A minibinder against a Burkholderiales nudix hydrolase

The target is a MutT/nudix-family hydrolase from Burkholderiales. The binding site spreads across several beta strands, the helices and loops beside them, and the C-terminal tail.

Target sequence: MEPQPHPSTPVRRSMRLVLLNGRDELLLMKVALPDRTFWCTIGGGMDAGETPQQAARRELREETGLTDRDVVWGPPVWYGEHRLQRDGVLTLHQETFLLVRTVCTDVSTDRMTEQERQVVKSFKWWSLAALKKTREFVVPPSLVRHLEPLLAGAIPSHTLQIDLGNERRPA

Starting binder sequence: MSSSGGSAAREARERIQKRIAKRAKEGLEAGLLTEREYWEYQVLLFKFMRDYELLEALEKDLERILRERASQ

Predicted structure:
């Protein structure tokens, strides 16, 4: 029996986009924090009352300016969790990654939220080859492992659980 | 102009974010966190930056880990 969250434990959900252009390059955003920078998939937390589809469309528009007419929505391909434990209470943050394709290469940050503008410094279309060579931090750390078969046409028949690389539990 | 509870709420989120960042750095410097663990807190600070309840959970989890490891 898998552990269940305590009834008062918050469960938060995010939608992430595996957004690919016509050259099979993945859009990532560069996040700059005081001591660290990294590249991560676009997307973010679902707002109260949103469906997953509504959240995904909102995040796409906010971070890239693209709308439904600019993309082809694919299935959820990956899923992962961040688990936080405090005094025996488990809190879950769940991320679902949607496959999304576009023929567009120009993106606009005009609709990005003020909070994101403070830390999101740039966007880049990354080829798989560049992702394999880079020494920059890419989030999730398992991204290349799961992106490679996806680009080879092996779209999962069921959403794959992936490691988000943020386990802090003692061994 | 509408600043709603958003200004006070944003300030509260910023304060807890700074507190978590400071504590994680202290944990790293004291050898209580690995480099990888410290990096992961930075990513979670970004991912949770708009969700005070997740930030609170992150802080409690960090303080638990630091307390447990300091007692060993």
């Amino acid at each position: 029996m898998e552990p269940q969250p305590h009834p008062s434990t918050p469960v938060r959900r995010s939608m992430r986009l595996v957004l690919l252009n016509g050259r099979d390059e993945l859009l990532l955003m560069k996040v700059a924090l005081p001591d660290r920078t990294f590249w991560c998939t676009i997307g973010g937390g679902m707002d109260a009352g949103e469906t997953p589809q509504q959240a995904a469309r909102r995040e796409l528009r906010e971070e890239t300016g693209l709308t439904d007419r600019d993309v082809v929505w694919g299935p959820p391909v990956w899923y992962g969790e961040h688990r936080l434990q405090r005094d025996g209470v488990l809190t879950l943050h769940q991320e679902t990654f949607l496959l999304v394709r576009t023929v567009c290469t120009d993106v606009s940050t005009d609709r990005m939220t003020e909070q994101e503008r403070q830390v999101v410094k740039s966007f880049k279309w990354w080829s798989l080859a560049a992702l394999k060579k880079t020494r920059e931090f890419v989030v999730p750390p398992s991204l290349v492992r799961h992106l490679e078969p996806l680009l080879a046409g092996a779209i999962p028949s069921h959403t794959l659980q992936i490691d988000l690389g943020n386990e802090r539990r003692p061994a | 102009m509408s600043s709603s509870g958003g200004s006070a709420a944003r300030e509260a989120r910023e304060r807890i974010q700074k507190r978590i960042a400071k504590r994680a750095k202290e944990g790293l410097e004291a050898g209580l966190l690995t480099e990888r663990e410290y990096w992961e807190y930075q990513v979670l600070l970004f991912k949770f930056m708009r969700d005070y309840e997740l930030l609170e959970a992150l802080e409690k989890d960090l303080e638990r880990i630091l307390r447990e490891r300091a007692s060993q």

The 72-residue binder has three helices and meets the target mainly through helix 2, helix 3 and the loop between them. All structures and changes in binding here are computational predictions, not measurements. Each step mutates the baseline, the best design so far, and is compared with it.

1. L44->I changes a helix 2 leucine that rests against target H82. The predicted effect is strongly negative, and the variant has no reliable pose. Isoleucine is just as hydrophobic but branches at the beta carbon, so it probably fits this spot, or the helix itself, less well. The baseline keeps L44.

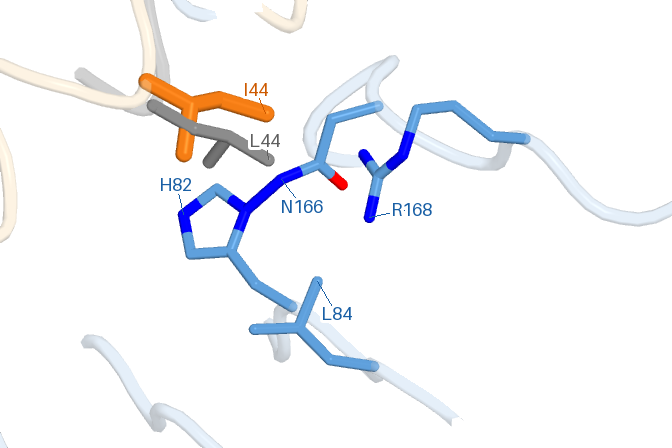
L44->I overlaid on the baseline pose near target H82 and L84, with the old side chain gray, the new one orange and target residues blue. Only one of the repeated predictions is pictured each time, with dashes for its possible hydrogen bonds; a bond that most other predictions lack is treated as absent in the text.

2. In E40->I + R50->K + L54->P, the helix 2 glutamate lies against target G165 and N166, the loop arginine hydrogen-bonds to target Q115, and the helix 3 leucine touches target R12 and H93. The variant is a much poorer predicted binder and cannot be placed with confidence. Proline is the natural suspect, since it disrupts helical hydrogen bonding, but the mutations are not tested separately. None is kept.

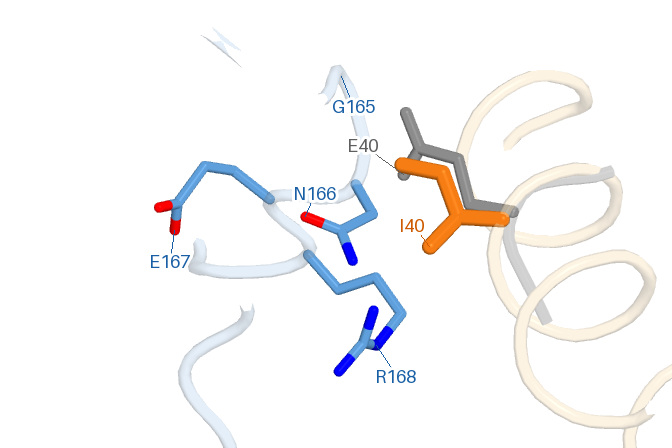
E40->I overlaid on the baseline pose beside target G165, N166 and R168.

3. R36->D reverses the charge of a binder residue in helix 2 that only grazes target G165. This is predicted to be beneficial, and it becomes the baseline. The aspartate makes no stable contact, and binder E35 even loses its salt bridge to the target's own R36, so contacts do not explain the gain. A more negative binder may simply suit this arginine-rich surface.

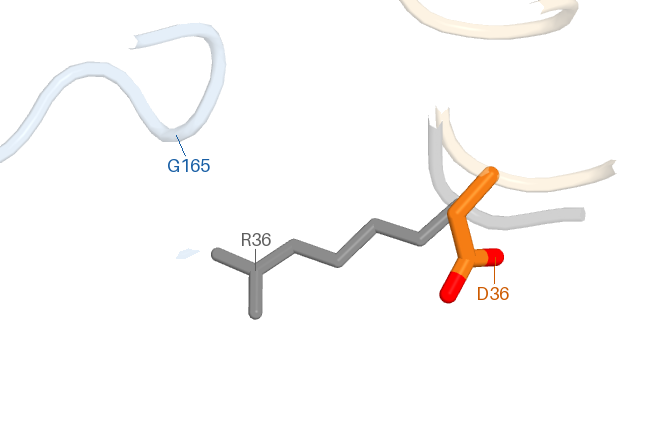
Binder R36->D with target G165.

4. Next is E40->Y + K47->R + K60->E. Binder E40 touches target N166, K47 in helix 2 lies on target H82 and pairs with E95, and K60 in helix 3 leans on target R86. The variant scores far below the baseline and is dropped. Yet the new contacts mostly look reasonable: Y40 hydrogen-bonds to target H82, E60 forms a salt bridge with R86, and R47 keeps the one with E95. Binder R47 does approach the like-charged target R16, but the contacts give no clear account of so large a loss.

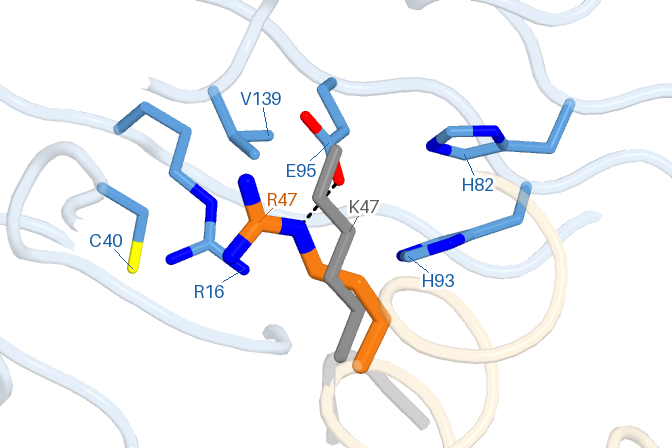
K47->R among target R16, H82 and E95.

5. W39->M + E40->Y + K47->R repeats the mutations at 40 and 47, this time with a change to the helix 2 tryptophan that sits against target R36 and F137. The result is a better predicted binder, and all three carry forward. M39 keeps those neighbours and adds target F38. Y40 hydrogen-bonds to target H82 and lies along the tail at G165, N166 and R169, while R47 again sits by R16 and pairs with E95. Binder E35, Y38 and Q42 all engage target R36. Since R47 meets R16 here too, that repulsion alone is unlikely to explain step 4. Flexible methionine may let helix 2 settle better than tryptophan does, though the two variants also differ at position 60.

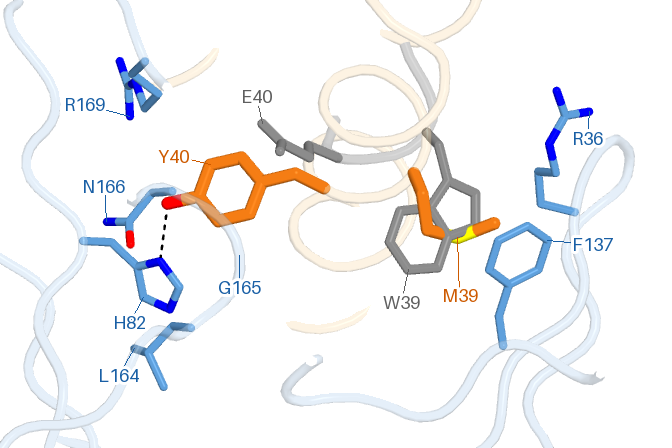
E40->Y and W39->M with target R36, H82, F137, N166 and R169.

6. R13->I + A57->G + R69->M alters a helix 1 arginine that brushes target Q115 and two helix 3 residues: A57, against target L84 and T91, and R69, against P170. The combination is predicted to be highly deleterious, with no dependable pose, and is discarded. Glycine would remove a packing methyl group and loosen the helix, a plausible cause that this step does not isolate.

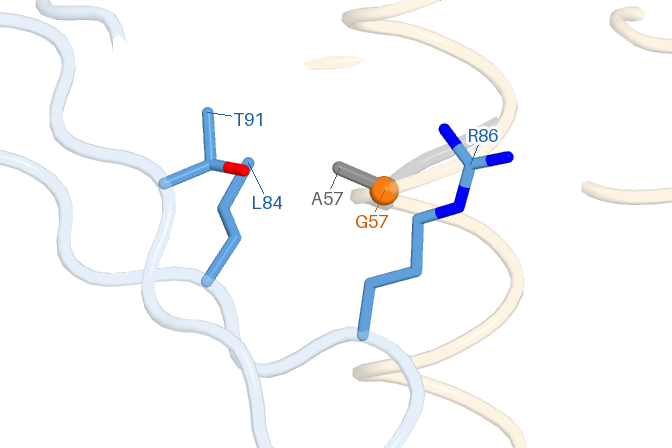
A57->G overlaid on the baseline pose near target L84, R86 and T91.

7. M39->K puts a charge in place of the methionine lying among target R36, F38 and F137. The predicted effect is negative, so M39 stays. Lysine still reaches target R36 and F137 but loses F38, and binder Y38 comes away from target R36. A cation is probably a poor match for a largely nonpolar patch bordered by an arginine.

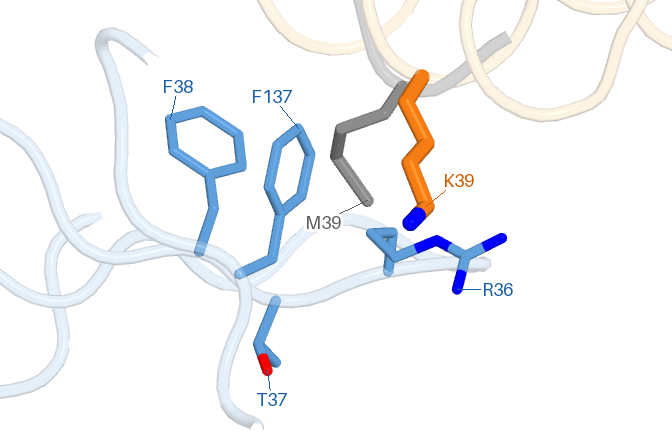
M39->K beside target R36, F38 and F137.

8. E35->G removes the helix 2 side chain that forms a salt bridge with target R36. The variant scores below the baseline and is set aside. Glycine makes no lasting contact with the target. The lost ion pair likely matters, although glycine's low helix propensity could also contribute.

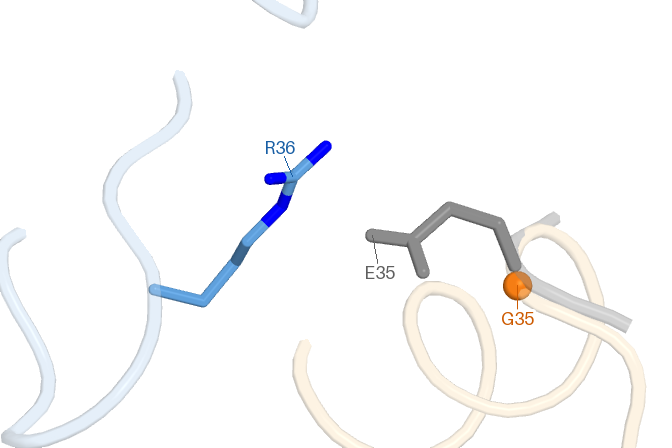
E35->G next to target R36.

9. Y40->E + Q42->M + R47->F works along helix 2, where Y40 contacts target H82 and the tail, Q42 touches target R36, and R47 pairs with target E95. This is a far poorer predicted binder, and the baseline stands. The pose shifts, leaving E40 in faint contact with target G165 and M42 with L33 and P34. F47 lies against target R16, H82 and H93 but cannot form a salt bridge. Binder E35 and Y38 also lose their polar links to target R36 and D35. With so many anchors gone at once, no single mutation can be blamed.

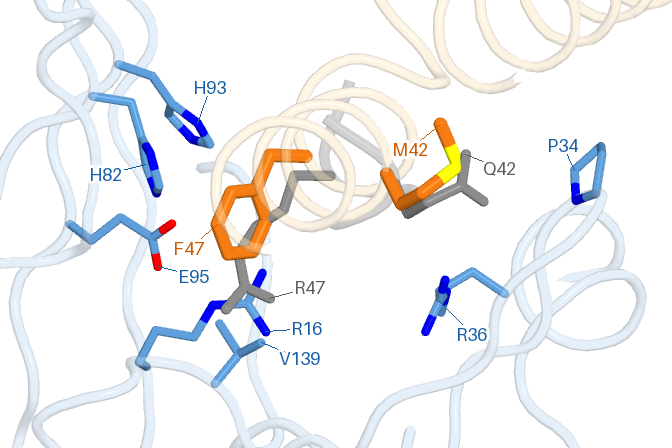
R47->F and Q42->M with target R16, P34, R36, H82 and H93.

10. R10->I replaces a helix 1 arginine that has no persistent target contact. It is predicted to be neutral and is not adopted. The isoleucine only skims target Q115, presumably burying too little surface to matter.

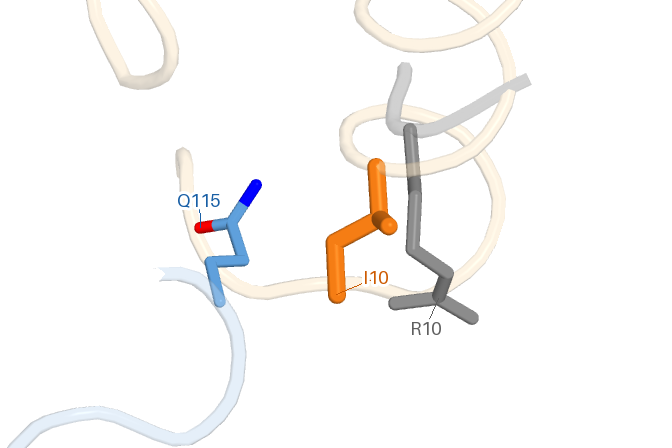
R10->I near target Q115.

11. K25->I + L54->V + E56->A touches both outer helices. In helix 1, K25 pairs with target D35 while sitting close to target R36. In helix 3, L54 rests on target R12 and H93, and E56 pairs with R86. The variant scores far below the baseline, has no trustworthy pose and is dropped. It gives up salt bridges on both flanks and shortens a packing side chain, and any of these changes could be responsible.

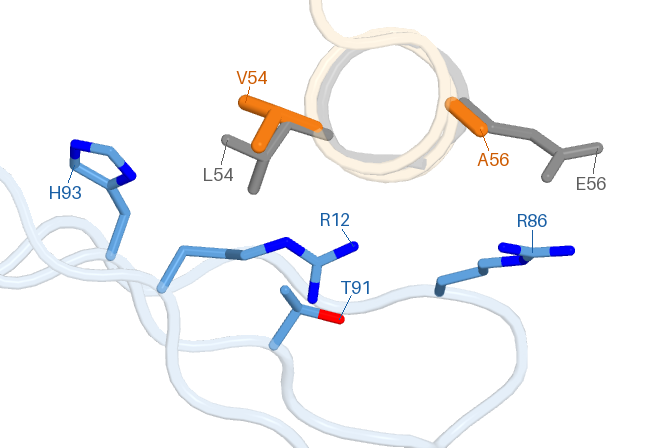
L54->V and E56->A overlaid on the baseline pose by target R12, R86, T91 and H93.

12. K60->E now comes alone, at the helix 3 lysine that leans on target R86. The variant scores about level with the baseline, which keeps K60. The glutamate gains a salt bridge to target R86 and a hydrogen bond to the backbone of D87, but it also nears the negative charge of D87. Binder A57, D61 and R64 lose contacts with target T91 and Q85, so gains and losses seem to cancel. This suggests that E60 was not the whole problem in step 4, although the surrounding sequence differs.

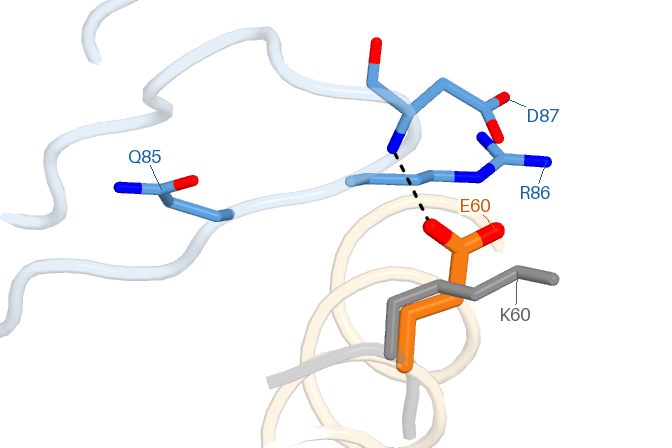
K60->E with target Q85, R86 and D87.

13. In F46->E + E56->Q + R69->Q, the helix 2 phenylalanine fills a pocket formed by target M29, V31, F38, V119 and V120. Binder E56 pairs with target R86, and R69 touches P170. The predicted effect is severely negative, with no convincing pose, and nothing is kept. Burying a carboxylate in that hydrophobic pocket is the likeliest cause, though the other two mutations may add to it.

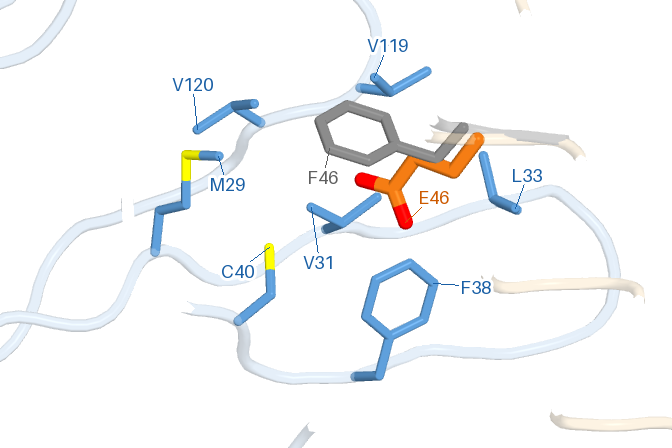
F46->E overlaid on the baseline pose among target M29, V31, F38, V119 and V120.

14. A21->R + Q42->L + L45->S changes the glutamine lying on target R36, plus A21 in helix 1 and L45 in helix 2, neither of which makes steady target contact. The variant scores above the baseline and replaces it. R21 reaches target L33 and P34, L42 stays against R36, and S45 lightly touches L33. Binder R47 also rearranges, trading its salt bridge with target E95 for contact with C40 and hydrogen bonds to T41, including its backbone. Binder Y38 lets go of target D35. The gain may come from wider coverage around target L33 or from the reseated R47, and the credit belongs to the set.

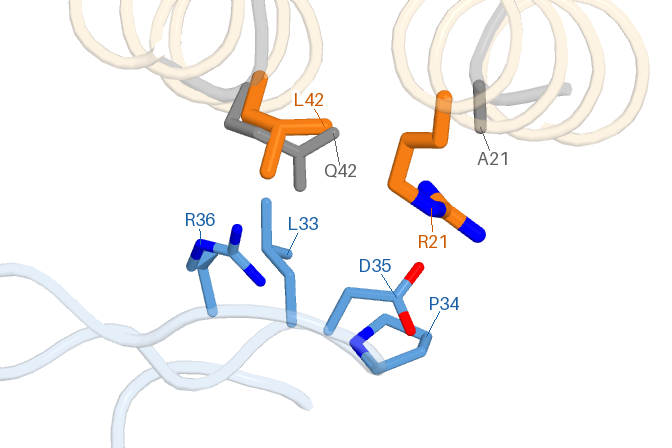
Q42->L and A21->R along target L33, P34, D35 and R36.

15. R50->K + L54->F + R64->E involves the loop and helix 3. Binder R50 sits near the like-charged target R58, L54 rests on R12 and H93, and R64 touches Q85 close to R169. The set is predicted to be deleterious and is not kept. K50 only grazes target E62 and T113, and E64 touches R86 but approaches the acidic D87. F54 leaves target R12 and spreads over H82, L84, T91 and H93, while binder F48 loses L84. The larger ring may be crowding its neighbour, though that effect is not isolated.

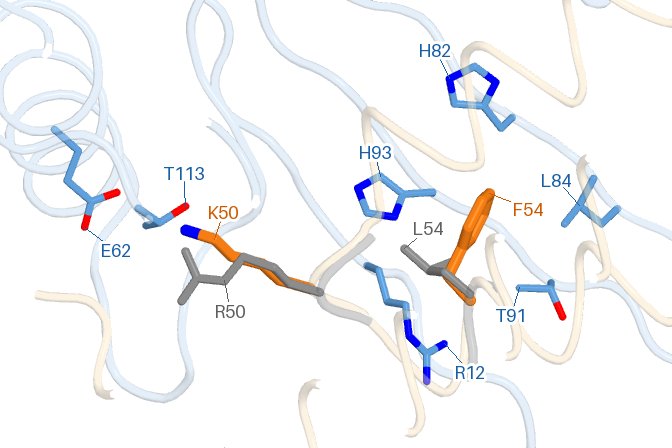
L54->F and R50->K with target R12, E62, H82, L84, H93 and T113.

16. R47->K restores the original lysine where arginine now lies against target R16 and C40 and hydrogen-bonds to T41. The variant is a much poorer predicted binder, with no reliable pose, so R47 stays. Charge is unchanged, which points to the reach and hydrogen-bonding geometry of the guanidinium group. Lysine was compatible with the starting pose, so this dependence probably arises from the intervening mutations.

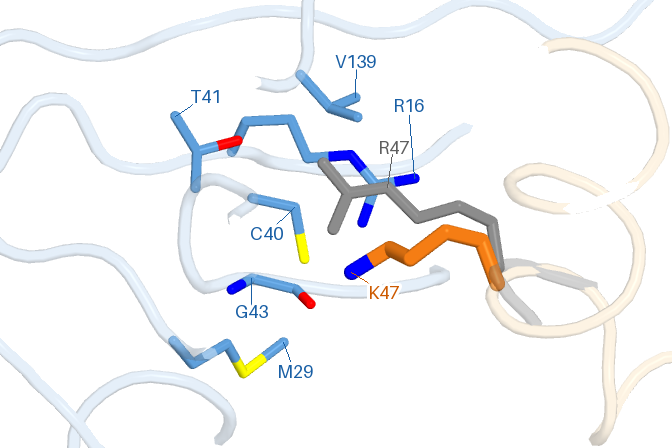
R47->K overlaid on the baseline pose near target R16, C40 and T41.

The best design is the one from step 14, carrying A21->R + R36->D + W39->M + E40->Y + Q42->L + L45->S + K47->R. It is a far better predicted binder than the start, and its interface is modelled with confidence.

Final binder sequence: MSSSGGSAAREARERIQKRIRKRAKEGLEAGLLTEDEYMYYLVLSFRFMRDYELLEALEKDLERILRERASQ

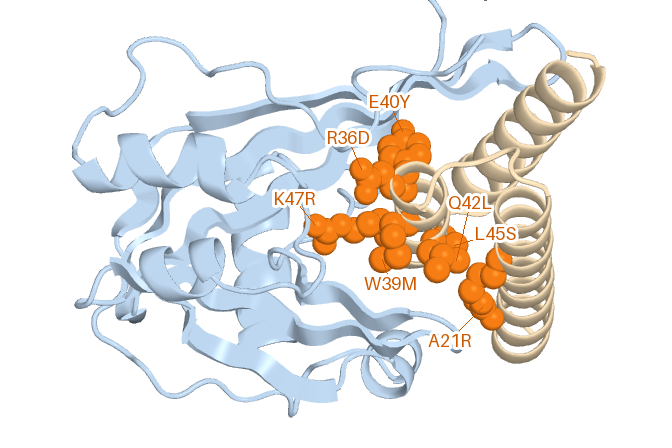
The final complex, with the target pale blue, the binder pale orange and side chains that differ from the start as orange spheres.

What the predictions favor for this target is a nonpolar face on helix 2, edged with polar anchors. Binder F46 fills the pocket around target M29, V31 and F38, M39 and V43 cover the patch at F38, F137 and V139, and L44 sits on H82. Binder F48, L54, A57 and L58 extend the packing across target L84, T91 and H93. In the final setting, position 47 wants arginine, which reaches target T41. Y40, linking target H82 to the tail, and R21 and L42, beside target L33 to R36, are favored as members of their sets.

Around the rim, the favored design meets the target's arginines with acids: binder E35 with R36, D51 and E53 with R12, E56 with R86, and D61 with R169. Aspartate is also preferred to arginine at binder position 36, although adding a salt bridge at 60 brings no predicted gain.

The clearest things to avoid are isoleucine at 44, lysine at 39, glycine at 35 and, in the final context, lysine at 47. Evidence from combined mutations also argues against a charge at 46, glycine at 57, and proline, valine or phenylalanine at 54.